# Mutating a minibinder against Paramecium Translin

Target, Translin from Paramecium: MFRTNIQDLSYLLKEKETRYTFRKLEKKDVYNTQRLMINAFLSHNPVIQLLQAKEQDIKVLQSIEIFDRIIQENLSFGAFEEGKLVSACLTCDLKTDMQDEGVQPTLVASEIIGIIDILLGKYVASKERDYKEVAYLNHLGTHTDYLRQSLAVVCAYLSIEECRRQGFKQLLTESWHQGTYSTFSKIFTNFDVIKEIHEIREQQVELISLVGQLN

Starting minibinder: MSEEDLRIVKEEVEEAVSSFVEMFRNAVHAGEPAPYREVGGKLLPLGAVMVPVMQVERKMREKGIKFPPALLYELAEEAAIEGFEQYRKEEAQ

The two are predicted to dock like this:
């Protein structure tokens, strides 16, 4: 018998479905997803706040074109209350192009890219990957007024299950703060974790990389 | 990989790194904080290697030029170290 490392959270989905609708994100959701993620990053990501990032700095990683590309891979999920998108999980193939053509990042955006390089380079440097082998969960965000209702947990759970259904073998993600780490701890019973402490803007910041098995 | 493809990759890496150094110089002159971190025993800003890598990867993909990813990273790292060593000399004058 085959054992997975993903906890069954269908009870939580059923509980939250009394108030929220959960579904795959579609092309029509791209703009609202961008607004959700930018606002979430600016409002409650402590590393983004430490860098004093502004919307223009974040759009290098969260542009309409990037989100459209991710969402069209049909691995991303959102939570809706009466048609309003209030939480979302963006996931794509690790090989998906995560940059806009010809865009030069700002200094702050470059620092964000450098932090991602620290985290992802540790897990991907060891070998080449084929398409549909490693899924990359790259954004997780919840509207400020909807925090602590496990909406991100359900969105991530649905996304991870879809990755498994589509044949992905591993899921890679990173966490810059305790909230995101806590979310994945509820979904995975076992996963590889690398924690590193780096000095950013004269403060010690804990950066976390996570790899979960999907089979 | 062909000698021509390698030449193109090196040229694009040097251009991408030079562009990064100029962005960094302009940001510092505008008063933005510019933290350095150690990469390969040298002080580099965060993103000084990976931003050029990403830009060159995209350009080479668009041109249909294939290359070992580790080679691109090595070329970008070497160019970034050299570029920021030169930058620091210029700022000290």
């Amino acid at each position: 018998m085959f054992r997975t490392n993903i906890q069954d959270l269908s009870y939580l989905l059923k509980e939250k479905e009394t108030r929220y609708t959960f579904r795959k994100l579609e092309k029509k959701d791209v703009y609202n997803t961008q607004r959700l993620m930018i606002n979430a990053f600016l409002s409650h990501n402590p590393v983004i706040q430490l860098l004093q990032a502004k919307e223009q700095d974040i759009k290098v990683l969260q542009s309409i074109e990037i989100f459209d590309r991710i969402i069209q891979e049909n691995l991303s999920f959102g939570a809706f209350e009466e048609g309003k998108l209030v939480s979302a999980c963006l996931t794509c193939d690790l090989k998906t192009d995560m940059q806009d053509e010809g865009v030069q990042p700002t200094l702050v955006a470059s620092e964000i890219i450098g932090i991602i390089d620290i985290l992802l380079g540790k897990y991907v440097a060891s070998k080449e990957r084929d398409y549909k082998e490693v899924a990359y969960l790259n954004h997780l965000g919840t509207h400020t007024d909807y925090l602590r209702q496990s909406l991100a947990v359900v969105c991530a759970y649905l996304s991870i299950e879809e990755c498994r259904r589509q044949g992905f073998k591993q899921l890679l993600t990173e966490s810059w703060h305790q909230g995101t780490y806590s979310t994945f701890s509820k979904i995975f019973t076992n996963f590889d974790v690398i924690k590193e402490i780096h000095e950013i803007r004269e403060q010690q910041v804990e950066l976390i990389s996570l790899v979960g098995q999907l089979n | 990989m062909s000698e021509e493809d390698l030449r193109i990759v090196k040229e694009e890496v040097e251009e991408a790194v030079s562009s990064f150094v100029e962005m960094f110089r302009n940001a510092v002159h505008a008063g933005e904080p510019a933290p350095y971190r150690e990469v390969g025993g040298k002080l580099l800003p965060l993103g000084a290697v990976m931003v050029p890598v990403m830009q060159v990867e995209r350009k080479m993909r668009e041109k249909g030029i294939k290359f070992p990813p580790a080679l691109l990273y090595e070329l970008a790292e070497e160019a970034a170290i050299e570029g920021f060593e030169q930058y620091r000399k210029e700022e000290a004058q």

All structures and binding outcomes here are computed predictions, and none has been tested by experiment.

## Trial 1

Ala34Val, Arg37Ala and Tyr73Phe made predicted binding much weaker than that of the starting design, which remained the reference. Binder strand residue Arg37 had rested against target Ile118, and Tyr73 had hydrogen-bonded to target Asp117 through a hydroxyl that phenylalanine lacks. Either loss may have mattered, but the variant could not be placed reliably.

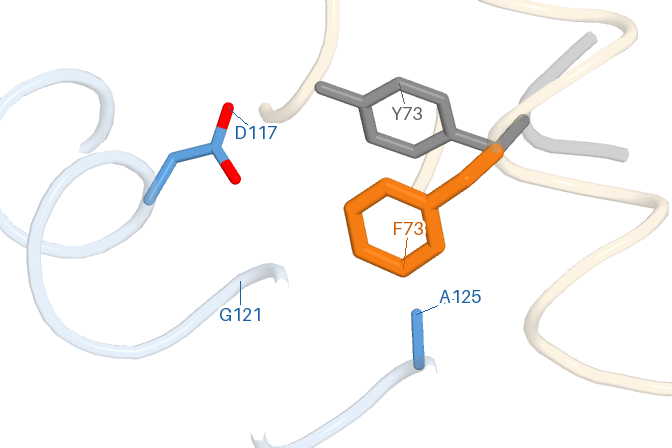
Tyr73Phe near target Asp117, Gly121 and Ala125, with the old side chain gray, the new one orange and target residues blue. Throughout, dashed lines are the polar contacts of just the one model drawn; the text goes by what most predictions agree on, which may be fewer bonds.

## Trial 2

Predicted affinity fell sharply with Glu32Asp, Pro33Tyr and Met50Asp. Met50, in the binder's second helix, had lain against target Ile113 and Asp117. Aspartate gave up the Ile113 contact and brought negative charge beside Asp117, a plausible penalty. Binder Tyr33 gained a backbone hydrogen bond to target Arg201, while Asp32 stayed peripheral.

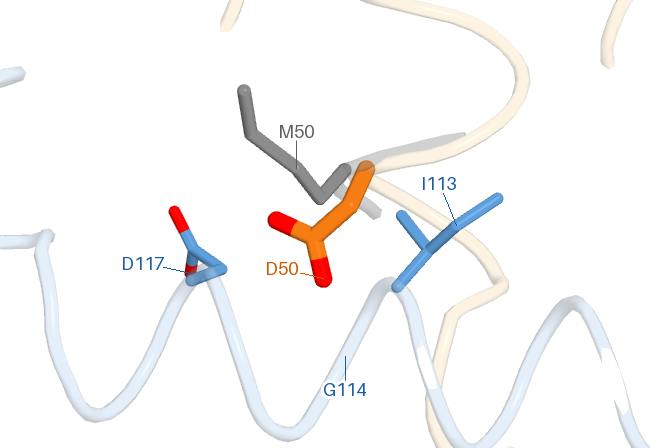
Met50Asp beside target Ile113, Gly114 and Asp117.

## Trial 3

Ala34Gly and Leu46Tyr left predicted affinity about level, and neither was kept. In a binder loop, Tyr46 preserved leucine's contacts with target Glu111 and Gly114, reached Ile115, Ile118 and Ile200, and hydrogen-bonded to His198. The patch apparently had room for a ring, though lost packing at binder Phe24 and Pro33 may have offset any gain.

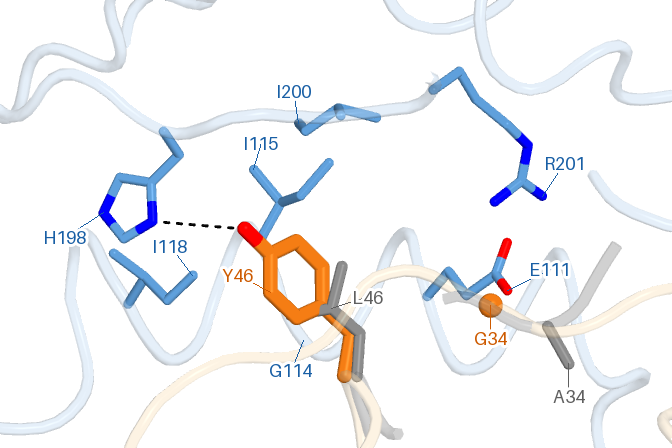
Leu46Tyr and Ala34Gly with target Glu111, Ile115, Ile118, His198 and Ile200.

## Trial 4

The variant carrying Val51Ile, Arg58Lys and Arg61Phe underperformed badly in silico. All three lay in the binder's second helix. Ile51 kept target Ile113 but lost Pro105 and Ser110, and Phe61 gave up a salt bridge to target Asp97. Lys58 paired with Asp97 instead, but sat near the target's like-charged Arg69. No single cause could be separated.

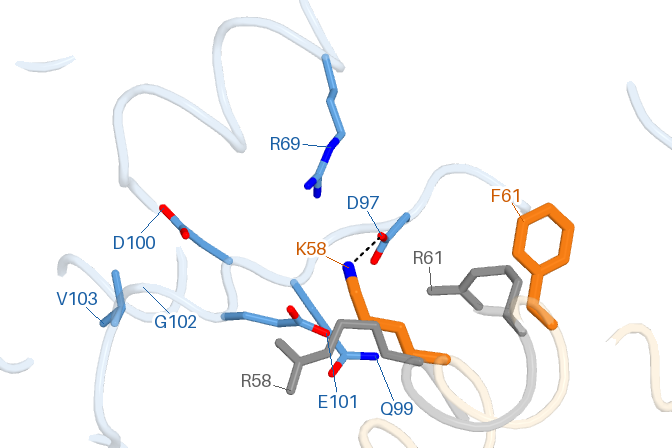
Arg58Lys and Arg61Phe near target Arg69, Asp97, Gln99 and Glu101.

## Trial 5

With Leu46Asn and Arg58His, predicted binding was far weaker. No dependable complex emerged, so only the old contacts offered clues. Asparagine put a polar amide where leucine had covered target Glu111 and Gly114, and histidine was shorter and less charged than the arginine that had reached target Gln99 and Glu101.

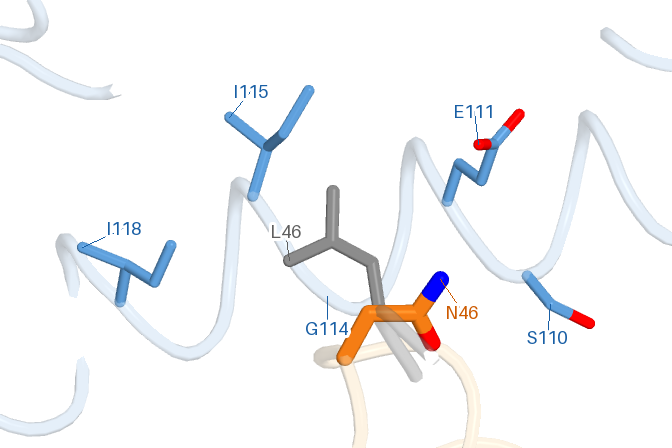
Leu46Asn, laid onto the earlier design's pose, near target Glu111, Gly114 and Ile115.

## Trial 6

Ala27Pro and Arg61Gly decreased predicted affinity. Position 27, in the binder's first helix, lost its contact with target Leu107, and position 61 lost its salt bridge to target Asp97. Proline and glycine both tend to destabilize helices, which may have added to the cost.

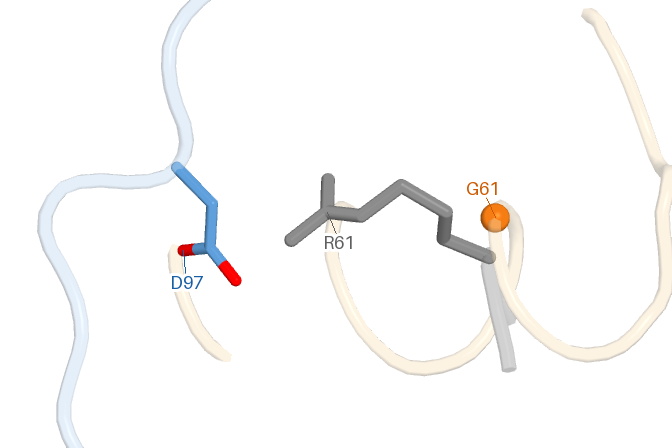
Arg61Gly near target Asp97.

## Trial 7

Predicted affinity fell after Arg61Glu and Tyr73Asn. Glu61 turned attraction to target Asp97 into likely repulsion. Asn73, in the binder's third helix, was probably too short to keep tyrosine's hydrogen bond with target Asp117. A new salt bridge from binder Arg58 to target Glu101 did not make up the difference.

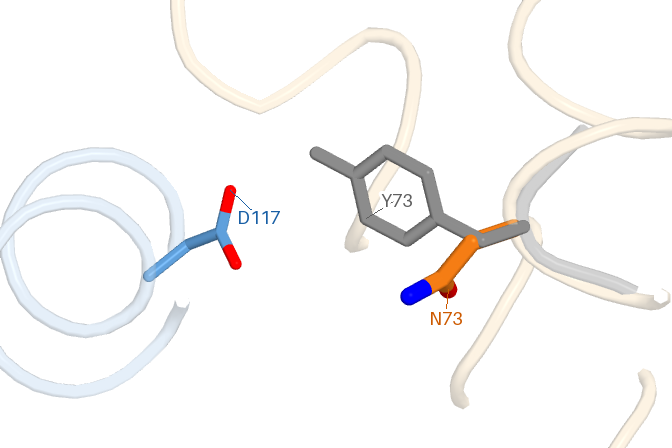
Tyr73Asn near target Asp117.

## Trial 8

Glu57Val and Ala70Lys increased predicted affinity, and the variant became the reference. Lys70, in the binder's third helix, formed a backbone-to-backbone hydrogen bond with target Ala125, while Val57 had no lasting contact. Binder Met54 gained packing against target Met98, and Arg61 traded its salt bridge for a hydrogen bond to the backbone of target Lys95. With neither new side chain engaging the target directly, the benefit may have been indirect.

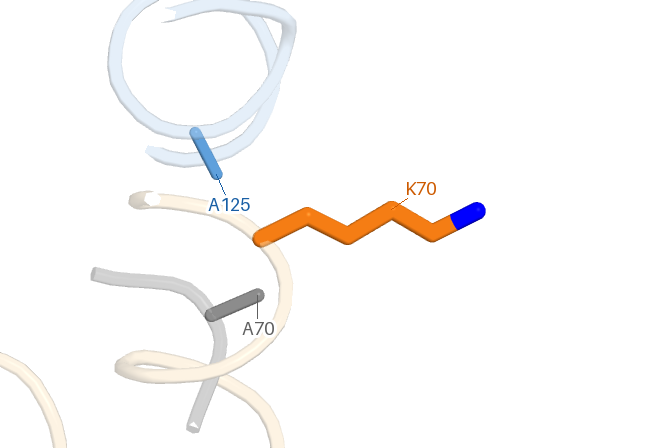
Ala70Lys beside target Ala125.

## Trial 9

Pro33Trp and Leu46Ser produced a steep decrease in predicted affinity. Trp33 settled against target Leu107, but the small, polar Ser46 no longer covered target Glu111 and Gly114. The binder shifted, pulling its Met23 and Ala27 off Leu107. The result again suggested that position 46 needed nonpolar bulk, although tryptophan could also have forced the shift.

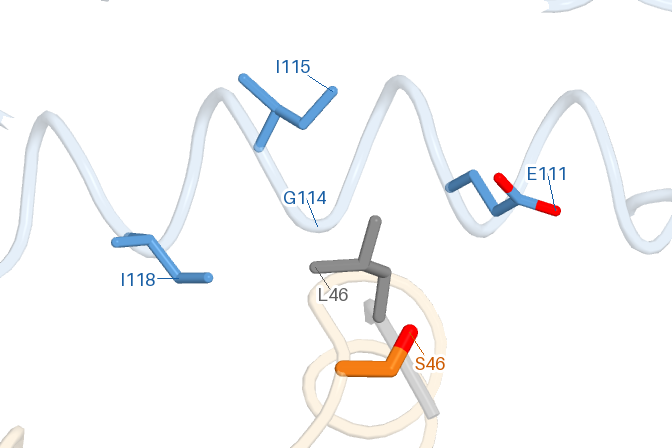
Leu46Ser near target Glu111, Gly114, Ile115 and Ile118.

## Trial 10

Together, Ser19Asn, Pro69Glu and Lys70Glu made predicted binding much weaker. The model found no convincing placement. In the reference, binder Ser19 had hydrogen-bonded to target Gln104, Pro69 had nestled against target Ala125, Lys127 and Glu128, and Lys70 had bonded to Ala125. Two added carboxylates near Glu128 may have been unfavorable.

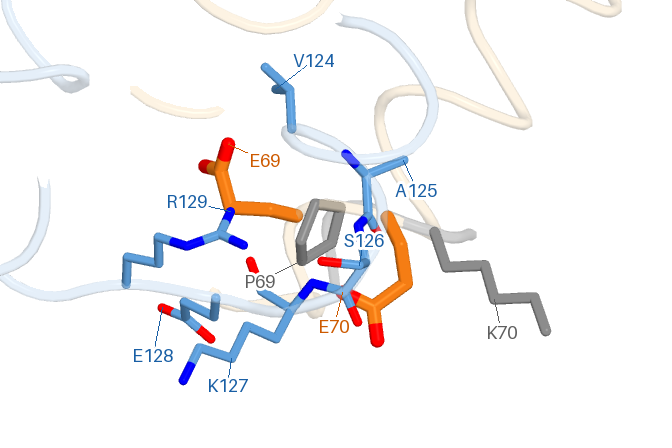
Pro69Glu and Lys70Glu, laid onto the earlier design's pose, near target Ala125, Lys127 and Glu128.

## Trial 11

Predicted affinity decreased greatly with Ser19Phe and Lys66Gln. Phenylalanine in the binder's first helix could not supply serine's hydrogen bond to target Gln104, and binder Met23 and Gln55 also lost that residue. Loop residue Lys66 had only grazed target Glu128, so disruption around Gln104 seemed the likelier cause.

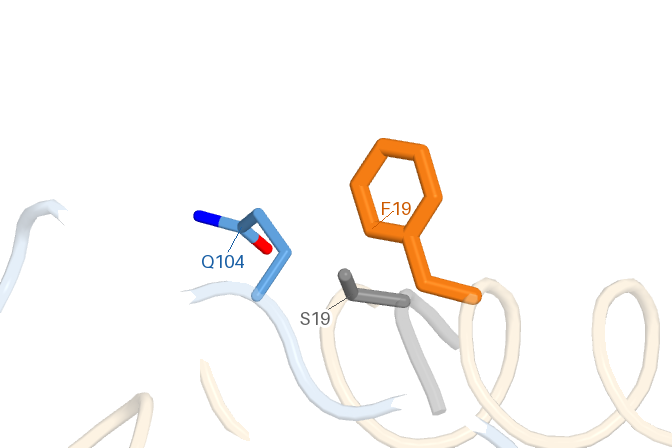
Ser19Phe near target Gln104.

## Trial 12

The design with Met54Arg and Phe67Tyr outperformed the reference in silico and replaced it, retaining the mutations from trial 8. Arg54, in the second helix, kept methionine's packing against target Met98, Gln99 and Ile113, and added a salt bridge to Asp117 and a backbone hydrogen bond with Asp100. Its long stem and positive tip seemed suited to this partly nonpolar, partly acidic surface. Binder Tyr67 made no persistent contact, though its contribution was not tested separately.

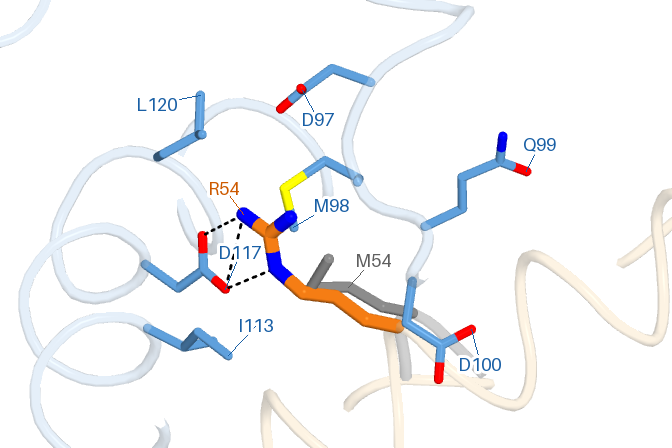
Met54Arg among target Met98, Gln99, Asp100, Ile113 and Asp117.

## Trial 13

Arg54His, Lys70Glu and Tyr73Arg lowered predicted affinity sharply. His54 still touched target Gln99 and Ile113 but lost Met98, Asp100 and the salt bridge to Asp117. Arg73 paired with Asp117 instead, giving up tyrosine's packing on target Gly121 and Ala125. Position 70 only brushed Ala125 before and after. The binder also shifted, making the loss hard to assign.

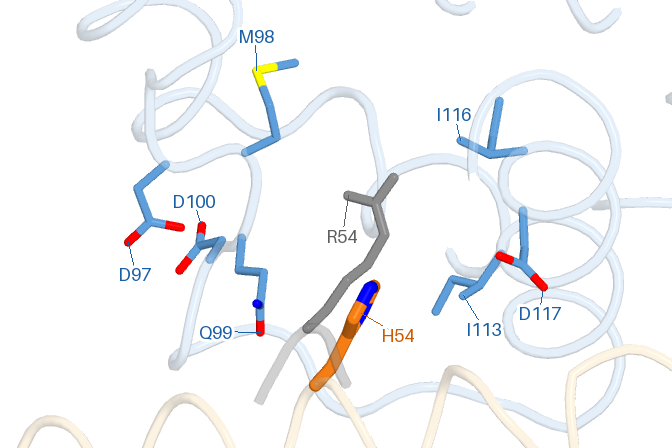
Arg54His near target Met98, Gln99, Ile113 and Asp117.

## Trial 14

Predicted binding was far weaker with Arg37Lys and Leu46Glu. No trustworthy pose resulted. In the reference, binder Arg37 had hydrogen-bonded to target His198, and Leu46 had covered target Glu111, Gly114, Ile115 and Ile200. Glutamate there would probably bury a charge among nonpolar residues and next to another acid.

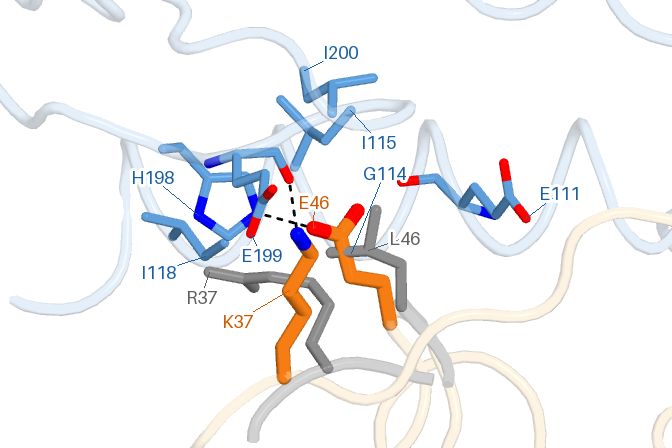
Leu46Glu and Arg37Lys near target Glu111, Ile115, His198 and Ile200.

## Trial 15

Ala27Leu and Leu46Glu underperformed by a wide margin in silico. The binder's placement was again uncertain. Leucine may have crowded target Leu107, where alanine had fitted. Still, two large losses sharing Leu46Glu, with different accompanying mutations, pointed toward the glutamate.

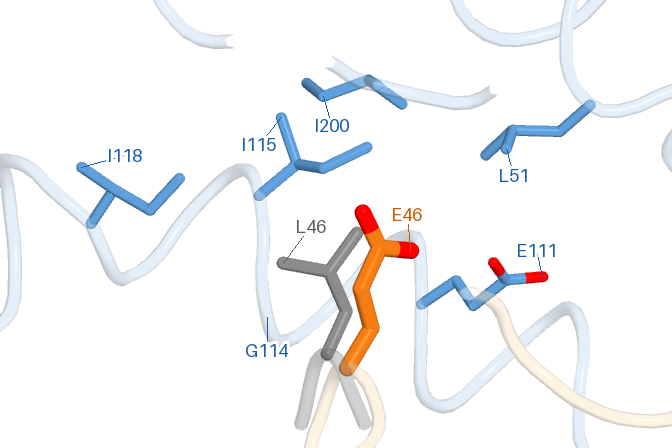
Leu46Glu, laid onto the earlier design's pose, near target Glu111, Gly114, Ile115 and Ile200.

## Trial 16

Predicted affinity rose with Glu12Leu, Pro35Thr and Tyr73Arg, giving a new reference. Loop residue Thr35 replaced proline's packing against target Glu111 with a backbone hydrogen bond, which proline's nitrogen cannot donate, and also bonded to target Arg201. Arg73 formed a salt bridge with target Asp117 while still touching Ala125. The binder shifted, and its Arg37 also paired with Asp117; Leu12 stayed off the interface. Tyr73Arg had also appeared in trial 13, so its value either depended on context or was outweighed there.

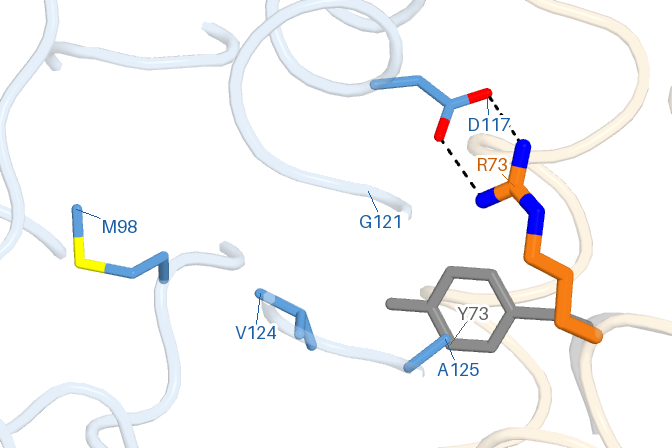
Tyr73Arg near target Asp117, Gly121 and Ala125.

## The resulting design

The best design came from trial 16 and carried Glu12Leu, Pro35Thr, Met54Arg, Glu57Val, Phe67Tyr, Ala70Lys and Tyr73Arg. Its interface was confidently modelled, and its predicted binding was much stronger than at the start.

Final sequence: MSEEDLRIVKELVEEAVSSFVEMFRNAVHAGEPATYREVGGKLLPLGAVMVPVRQVVRKMREKGIKYPPKLLRELAEEAAIEGFEQYRKEEAQ

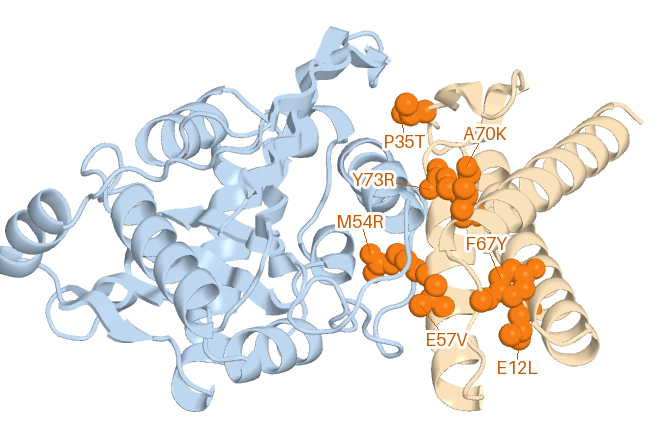
The final complex, with the target pale blue, the binder pale orange and side chains that differ from the start as orange spheres.

## What the target wants from a binder

The predictions favored nonpolar cover along the target's helical surface: binder Met23, Phe24 and Ala27 on Leu107, and Phe20, Met50 and Val51 around Ser110 and Ile113. Binder position 46, over target Glu111 and Gly114, appeared to need a large, mostly nonpolar side chain. Leucine or tyrosine served, whereas every variant with asparagine, serine or glutamate there fared far worse.

Long, positive side chains suited the target's acidic residues. In the final model, binder Arg37 and Arg73 paired with Asp117, and Arg58 with Asp97 and Glu101. Binder Arg54 had lost its salt bridge but still packed against target Gln99 and Ile113. At the edges, binder Thr35 bonded to target Glu111 and Arg201, while Pro69 and Lys70 held target Ala125.

The predictions argued against acids at binder positions 46, 50, 61 and 70, proline or glycine within the contacting helices, and added bulk at 19 or 27. Because mutations always came in groups, each of these preferences remained an inference.